The target was a putative nuclease from Synechococcales.

Target sequence: MKEPVRLVSVGDGDTIRVIDKVGKKITIRLACIDAPETSQRRSGDWSTKTLQELISNQKLFIKTQAKDRYGRTVAEVYVNSKNINLQLVRIGAAYAYRKYLNQCDQSAYIYAEDKARQLNLGIWGIYMPNEKPWEHRQLRRK

Starting binder sequence: MLSKEILEEVLADPEFQDLLAKVKKVFKDDEPDKENFKTYVQFLAVAFRQYKKLSKEAQEKKKRR

Backbone model:
């Protein structure tokens, strides 16, 4: 059952904060994916900002799977009937989290990742500004 | 999501057109319906635009040294 929520902020490429139907602030951990951490500099920044652009000013719905050990709500996030978690994998903004696919459409997530990798999208090499500046800095070695 | 004007700007970018050509080759035998493919292209455009923004920001920071 999908439930409406309102976006408050994007934490990183797989974490958002929202307000639910009764006005409670909750943290959503995007189910079935693993995005680059913010400590991974450009890949983390790119993943986070891409997620933010996809969901900002949009009507959001969530399909909750569980609560994790940190009290976060593990859920798939929807915009316009499209599963954003899955789309992040499709565009190379996140990995399919194979250990934890059991409550998601496993074949869809694996297929999306395989296609993103085949296309060298995002974390797979093509849209990684972090690699370009990092590679350039390394080549200049001081 | 991108405005119509910004999406058209991304679609006109030669680098993005090269990506779309590659996408069409990879999905040749698995053709999605027109609406699902259109949505995928819009998401790709968002990701591409964010990449260009971050690349530009990195280049600007480098010039300040």

All structures, and every verdict on whether a mutation helped, hurt or preserved binding, were computed rather than measured.

The first mutant changed the binder's L to V at position 19, K to F at 22, V to I at 26 and Y to F at 51. The old residues covered the target's K115, Q118, L119, L121 and Y127, with binder K22 hydrogen-bonding to the L119 backbone. Given these mutations, the binder was predicted to bind far worse. The hydrogen bond vanished, I26 kept only target L119, and neither V19 nor F51 rested against target Y127. These losses probably added up.

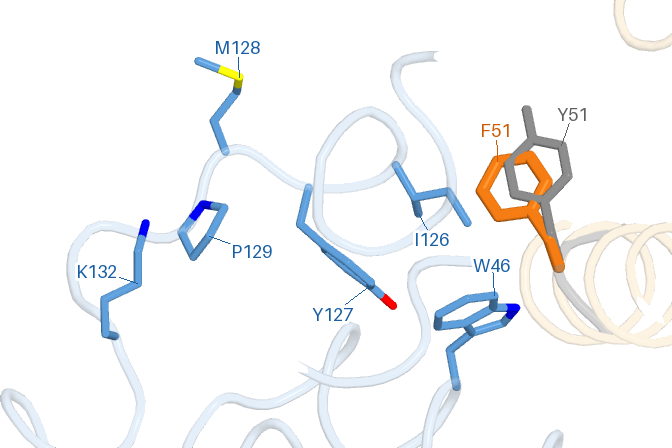
Y to F at position 51 near target W46 and Y127, with the old side chain gray, the new one orange and target residues blue. In every panel, a dashed line is a polar contact in that particular model; the text follows the consensus of the predictions, so the two can differ.

The next mutant, again from the starting design, carried T to A at position 39, A to N at 47, L to F at 54 and S to T at 55. T39 had touched target K82, A47 and L54 target W46, and L54 and, faintly, S55 target P129. Under these mutations, the modelled interface became far weaker. No reliable bound arrangement emerged, so crowding around target W46 was only a guess at the cause.

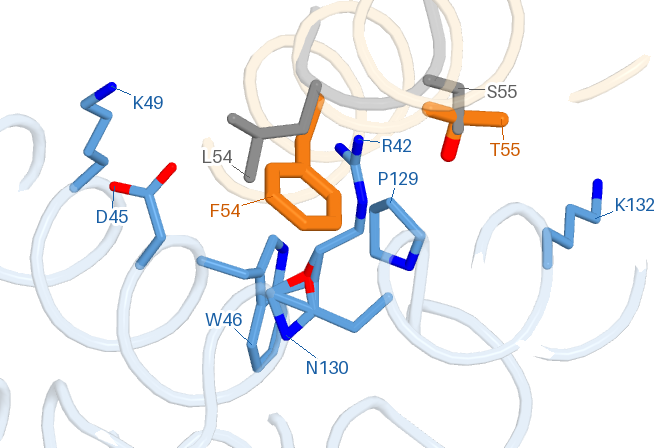
L to F at position 54 and S to T at 55, overlaid on the earlier pose near target W46 and P129.

Another mutant combined L to A at position 19, V to F at 23, V to L at 26 and L to V at 54. Both original valines met target L119, while L19 reached target L121 and Y127, and L54 target W46 and P129. With these installed, the design was predicted to be a far inferior binder. It could not be placed convincingly on the target, leaving no contacts to explain why.

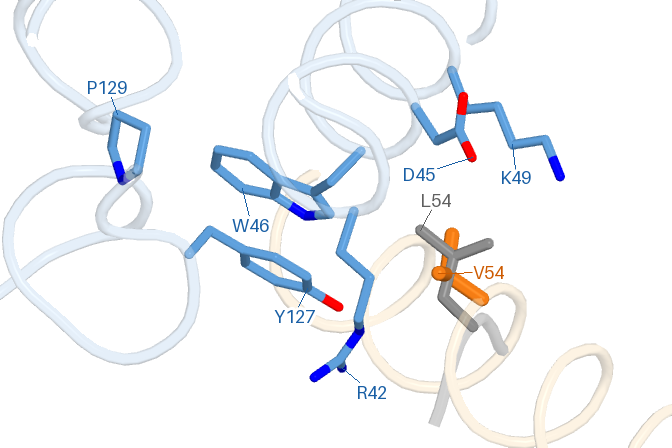
L to V at position 54, near target W46 and P129.

Next came K to A at position 22, V to W at 26 and K to Q at 62. K22 had held target L119 and V26 had lain against target K115, Q118 and L119, whereas K62 had no steady partner. As modelled, the combination appeared to impair binding. A22 only grazed target L119, W26 kept just target K115, and binder V23 and F27 lost contacts. The bulky tryptophan may have propped the helices apart.

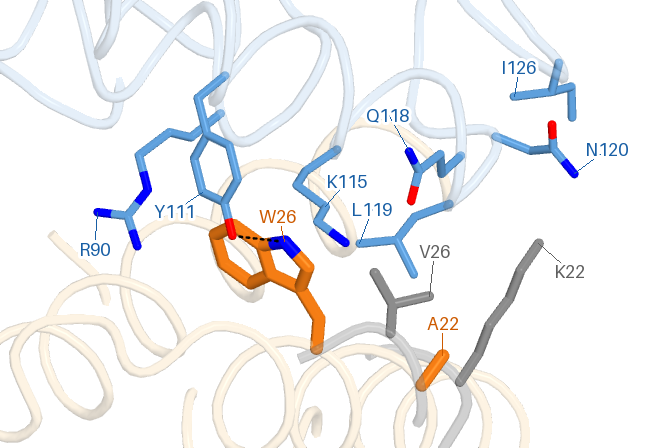
V to W at position 26 and K to A at 22, near target K115 and L119.

The starting design then received F to Y at position 27, D to S at 30 and T to E at 39. F27 and D30 had both engaged target Y111 and K115, the aspartate through a hydrogen bond and a salt bridge, and T39 had touched target K82. So changed, the binder was expected to bind better, and it became the running best. Y27 stayed against target K115, S30 hydrogen-bonded to target Y111, and E39 formed a salt bridge with target K82. The new charge pair may have outweighed the lost one, although no mutation was tested alone.

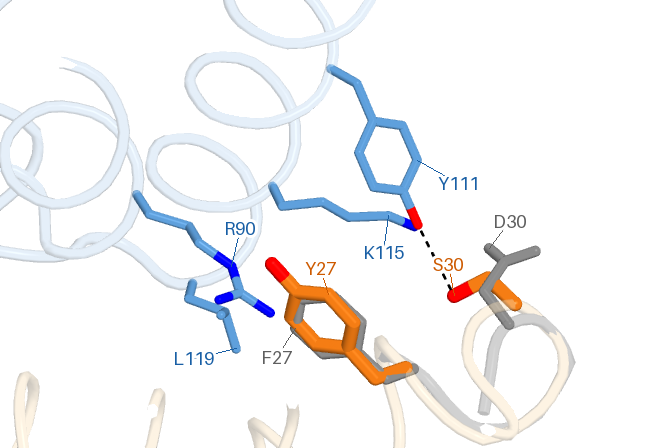
F to Y at position 27 and D to S at 30, near target Y111 and K115.

Onto this running best went Y to L at position 40, L to M at 54 and K to F at the noncontacting position 62. Y40 had met target R90 and I91, hydrogen-bonding to the R90 backbone, and L54 had met target W46. The computed interface became neither stronger nor weaker. L40 kept only its packing against R90, while M54 spread onto target D45 and Y127 and binder R49 paired with target E53. Gains and losses perhaps cancelled, and the mutant was not kept.

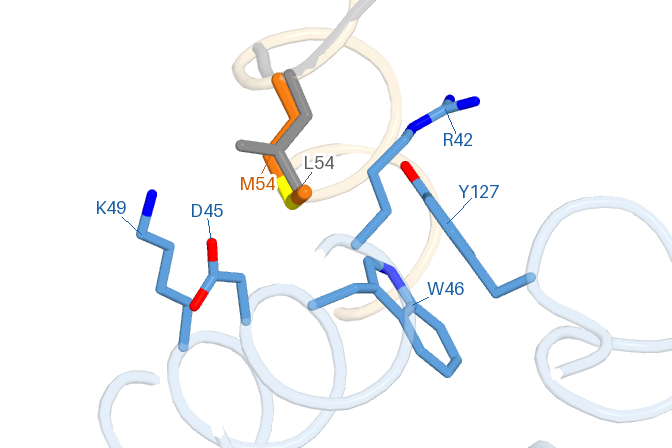
L to M at position 54, near target D45, W46 and Y127.

The following mutant had V to I at position 26, A to K at 47 and Y to N at 51. On the target, V26 had touched K115 and L119, A47 had touched W46, and Y51 had touched I126 and Y127. This proved a much poorer binder in the prediction, with no trustworthy pose. Lysine may not have fitted the alanine's space, and asparagine offered little to a hydrophobic patch.

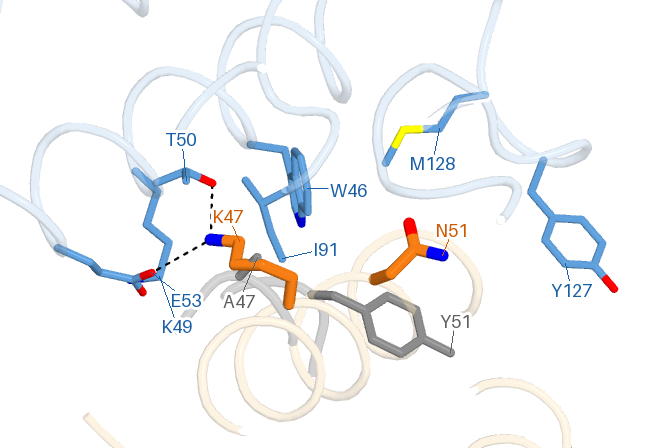
A to K at position 47 and Y to N at 51, near target W46 and Y127.

Then came V to L at position 23, V to I at 26 and L to M at 44. The valines had shared target L119, and L44 had rested on target I91 and L121. In the model, these mutations appeared to impair binding severely. All three new residues kept their partners, and I26 added target Q118, though binder Y51 lost target I126. The contacts did not explain so large a drop.

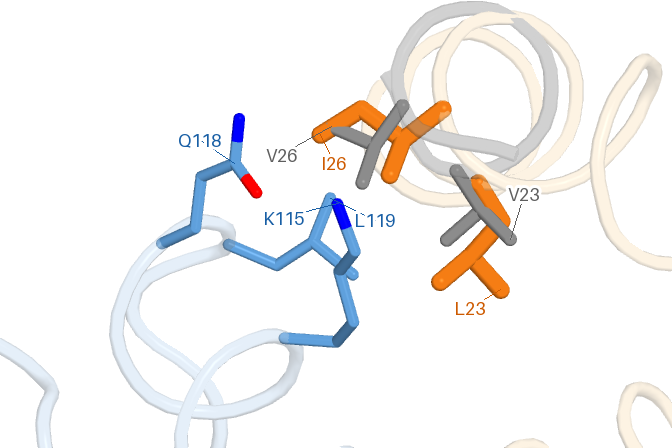
V to I at position 26 and V to L at 23, near target K115, Q118 and L119.

A further mutant took L to E at position 19, V to I at 23 and F to I at 43. Their target partners had been L121 for L19, L119 for V23, and L54 and Q87 for F43. Given this set, the binder was predicted to bind worse. Both isoleucines kept those contacts, and I43 added target I91, but E19 merely brushed target I126. Trading a hydrophobic contact for a charge plausibly contributed.

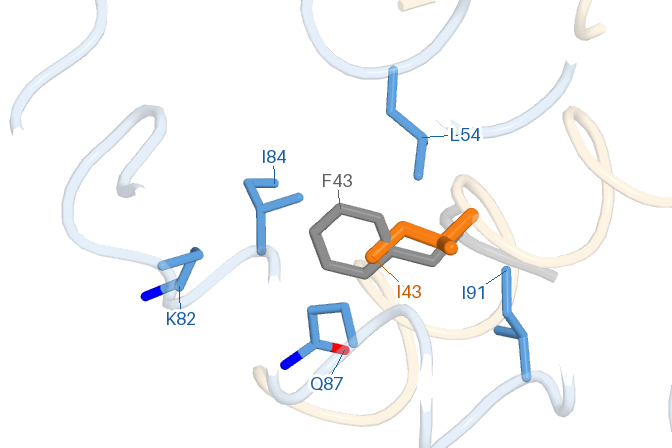
F to I at position 43, near target L54, Q87 and I91.

L to E at position 19 recurred with V to I at 26, Q to R at 50 and L to R at 54. L19 and V26 had covered target L121, K115 and L119, while Q50 and L54 had covered target K49, T50 and W46. Under these mutations, the predicted interface became much weaker, and no dependable complex formed. Two arginines near target K49 might have been repelled, compounding any cost of E19.

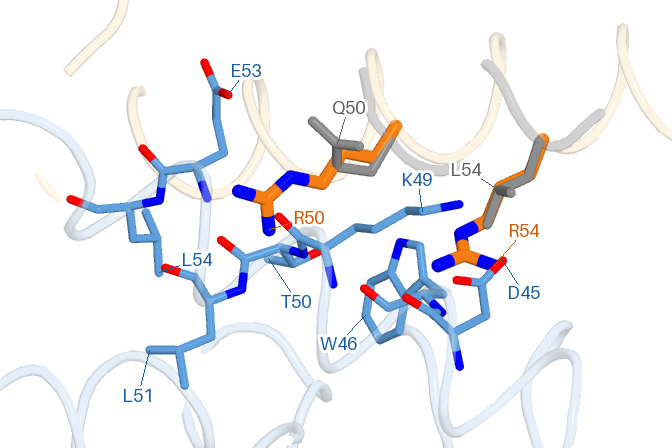
Q to R at position 50 and L to R at 54, overlaid on the earlier pose near target W46 and K49.

The next mutant bore L to I at position 19, V to Y at 26 and S to I at 30. L19 had touched target L121, V26 target K115 and L119, and S30 had hydrogen-bonded to target Y111. With these installed, it was computed to be an inferior binder. Y26 took over the bond to Y111 and I19 shifted to target I126 and Y127, but binder V23, Y27 and Y51 all lost contacts. As with tryptophan, a large ring at 26 may have displaced its neighbours.

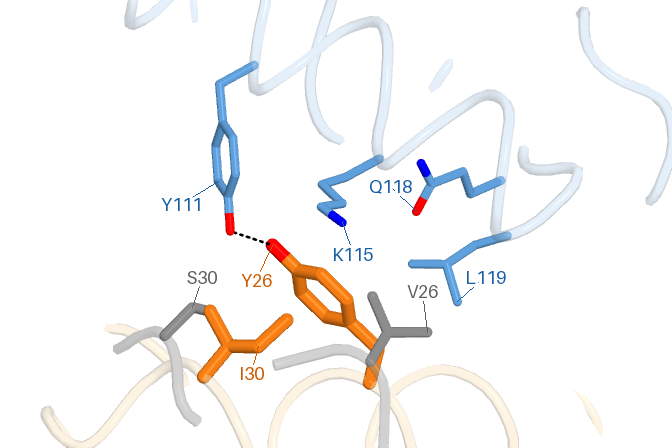
V to Y at position 26 and S to I at 30, near target Y111 and K115.

Another set comprised M to L at position 1, V to L at 26, E to Y at 39 and F to L at 43. M1 and F43 had shared target L54, V26 had met target K115 and L119, and E39 had paired with target K82. Modelled binding appeared essentially unaffected, so the running best stayed. The salt bridge disappeared and L1 loosened, but L26, Y39 and L43 added target Q118, Q87 and I91, respectively. The extra packing possibly compensated.

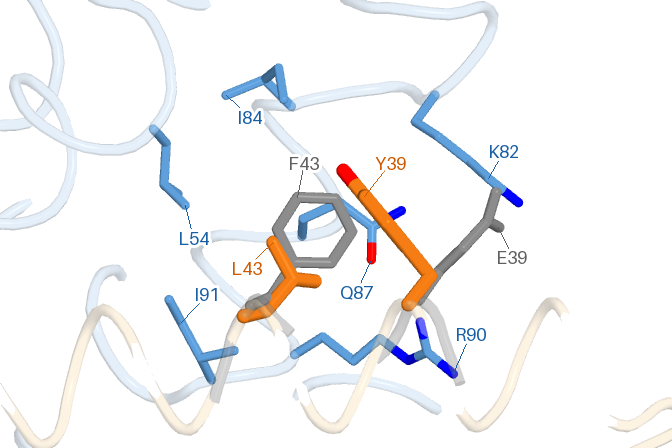
F to L at position 43 and E to Y at 39, near target L54, K82 and Q87.

The binder was next given L to K at position 19, N to A at 36, E to N at 39 and L to W at 44. N36 had hydrogen-bonded to target R90, E39 had paired with target K82, and the leucines had covered target I91 and L121. It was expected to bind far worse. Both polar links disappeared, W44 lost target L121, and binder Y40 lost its hydrogen bond and its contact with target I91. Tryptophan may have been too large there.

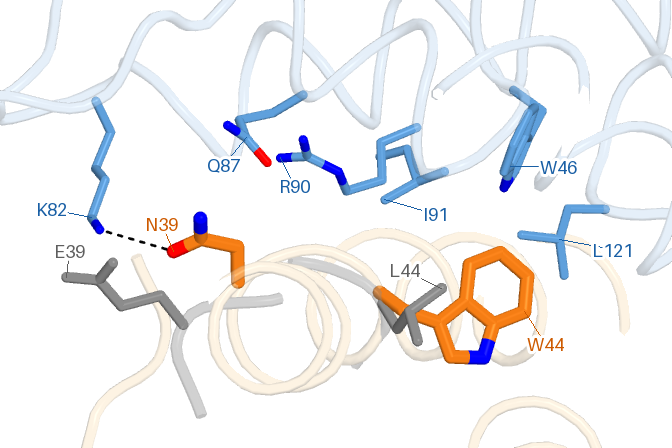
L to W at position 44 and E to N at 39, near target K82, I91 and L121.

A related mutant carried L to Y at position 19, E to K at 39 and L to K at 44, again replacing the partners of target L121, K82 and I91. The interface was predicted to become far weaker, and no credible pose was found. K39 would presumably have faced a like charge, while K44 would have brought a charge onto a hydrophobic surface.

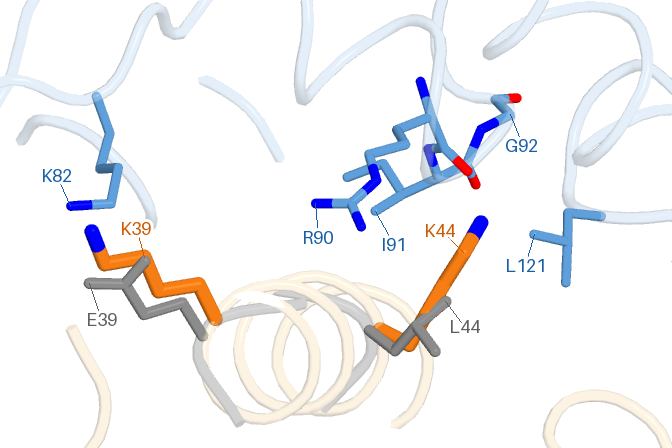
L to K at position 44 and E to K at 39, overlaid on the earlier pose near target K82, I91 and L121.

Y to L at position 40 returned, now with Q to V at 50, Q to A at 59 and R to N at 64. Y40 had engaged target R90 and I91, and Q50 target K49 and T50, while the others had no steady partners. With these installed, the mutant was predicted to be a superior binder and became the running best. V50 lay against target W46, K49 and E53, L40 kept target R90, and binder F43 gained target I84. Since L40 had appeared earlier in a neutral mutant, valine's nonpolar packing was an attractive explanation, though its effect was not isolated.

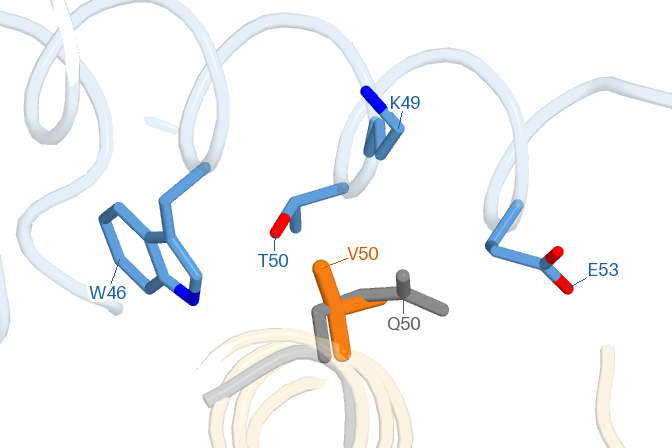
Q to V at position 50, near target W46, K49 and E53.

The new running best received L to A at position 19, E to L at 31 and L to H at 44. L19 and E31 had only grazed target L121 and Y111, respectively, whereas L44 sat against target I91 and L121. The modelled changes appeared to impair binding greatly. A19 and L31 made no lasting contact, and H44 lost L121. The more polar histidine probably suited this patch poorly.

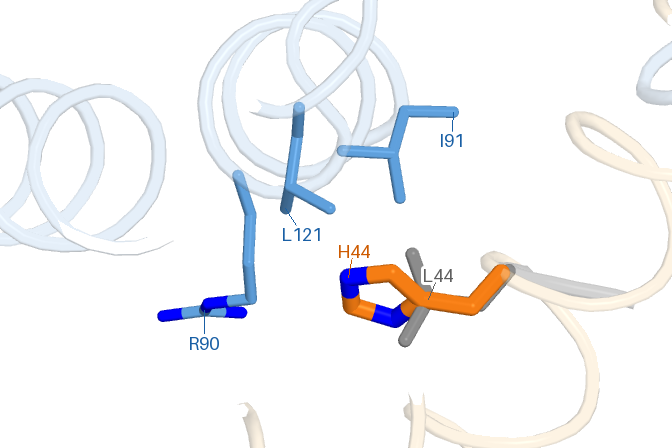
L to H at position 44, near target I91 and L121.

Next were N to R at position 36, E to Q at 39, L to V at 44 and Y to L at 51. On the target, N36 had bonded to R90, E39 had touched K82, L44 had met I91 and L121, and Y51 had met I126 and Y127. So mutated, the binder was predicted to bind far worse. Q39 and L51 kept their partners, but R36 had none and V44 scarcely reached target I91, suggesting losses at 36 and 44.

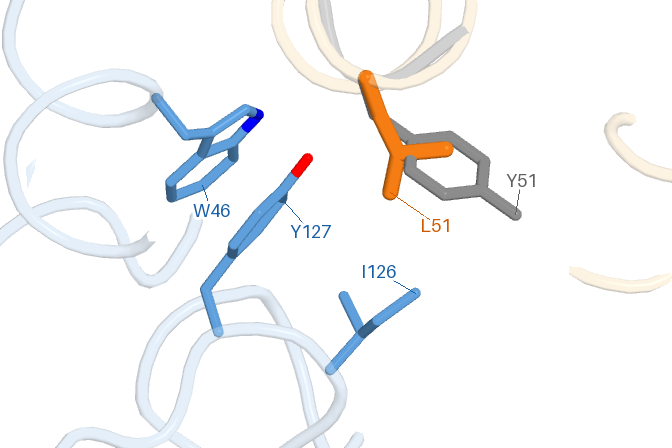
Y to L at position 51, near target I126 and Y127.

Another mutant combined V to I at position 26, E to D at 39 and L to I at 44. V26 had touched target K115, Q118 and L119, E39 target K82, and L44 target I91 and L121. The computed interface became neither stronger nor weaker, and the running best stood. I26 kept its contacts and D39 formed a salt bridge with K82, perhaps offsetting the looser fit of I44.

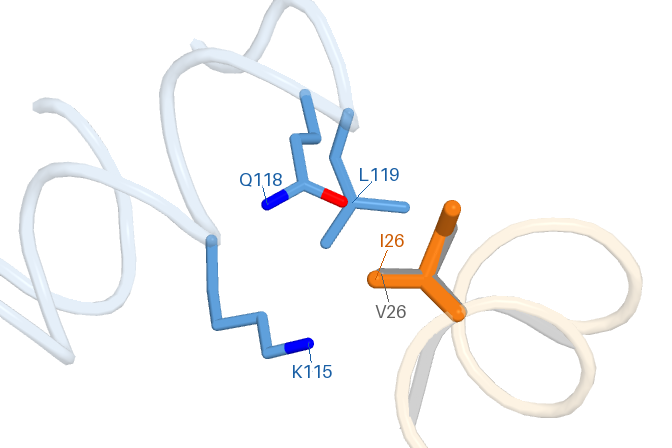
V to I at position 26, near target K115, Q118 and L119.

The overall best design, predicted to bind better than the start and with a confidently modelled interface, carried Y27, S30, E39, L40, V50, A59 and N64.

Final binder sequence: MLSKEILEEVLADPEFQDLLAKVKKVYKDSEPDKENFKELVQFLAVAFRVYKKLSKEAAEKKKNR

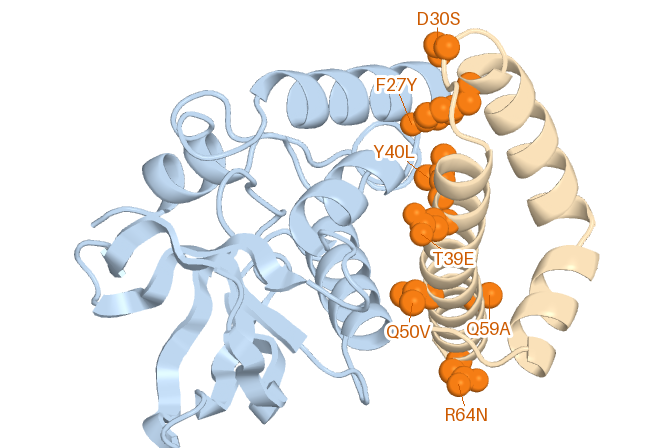
The whole final complex, with the target pale blue, the binder pale orange and side chains that differ from the start as orange spheres.

The predictions favored a largely hydrophobic face on two binder helices, although the grouped mutations made each preference an inference. On one helix, compact aliphatic residues at 23 and 26 suited target L119, with Y27 against target K115 and the nearby loop's S30 hydrogen-bonding to target Y111. On the other, they favored leucine at 44 against target I91 and L121, with isoleucine tolerated, and phenylalanine or leucine at 43 against target L54 and Q87. A small A47, V50 and leucine or methionine at 54 suited target W46, and Y51 covered target I126 and Y127. Binder N36 and L40 served target R90, while an acid at 39 suited target K82, though that salt bridge was dispensable and absent from the final model.

The predictions disfavored mutants with large rings at 26, lysine at 39, larger polar residues at 47, or bulky, polar or charged residues at 44, where even methionine and valine appeared only in much poorer mutants. Every mutant that replaced binder L19, V23 or Y51 also fared worse, so the predictions favored leaving those in place.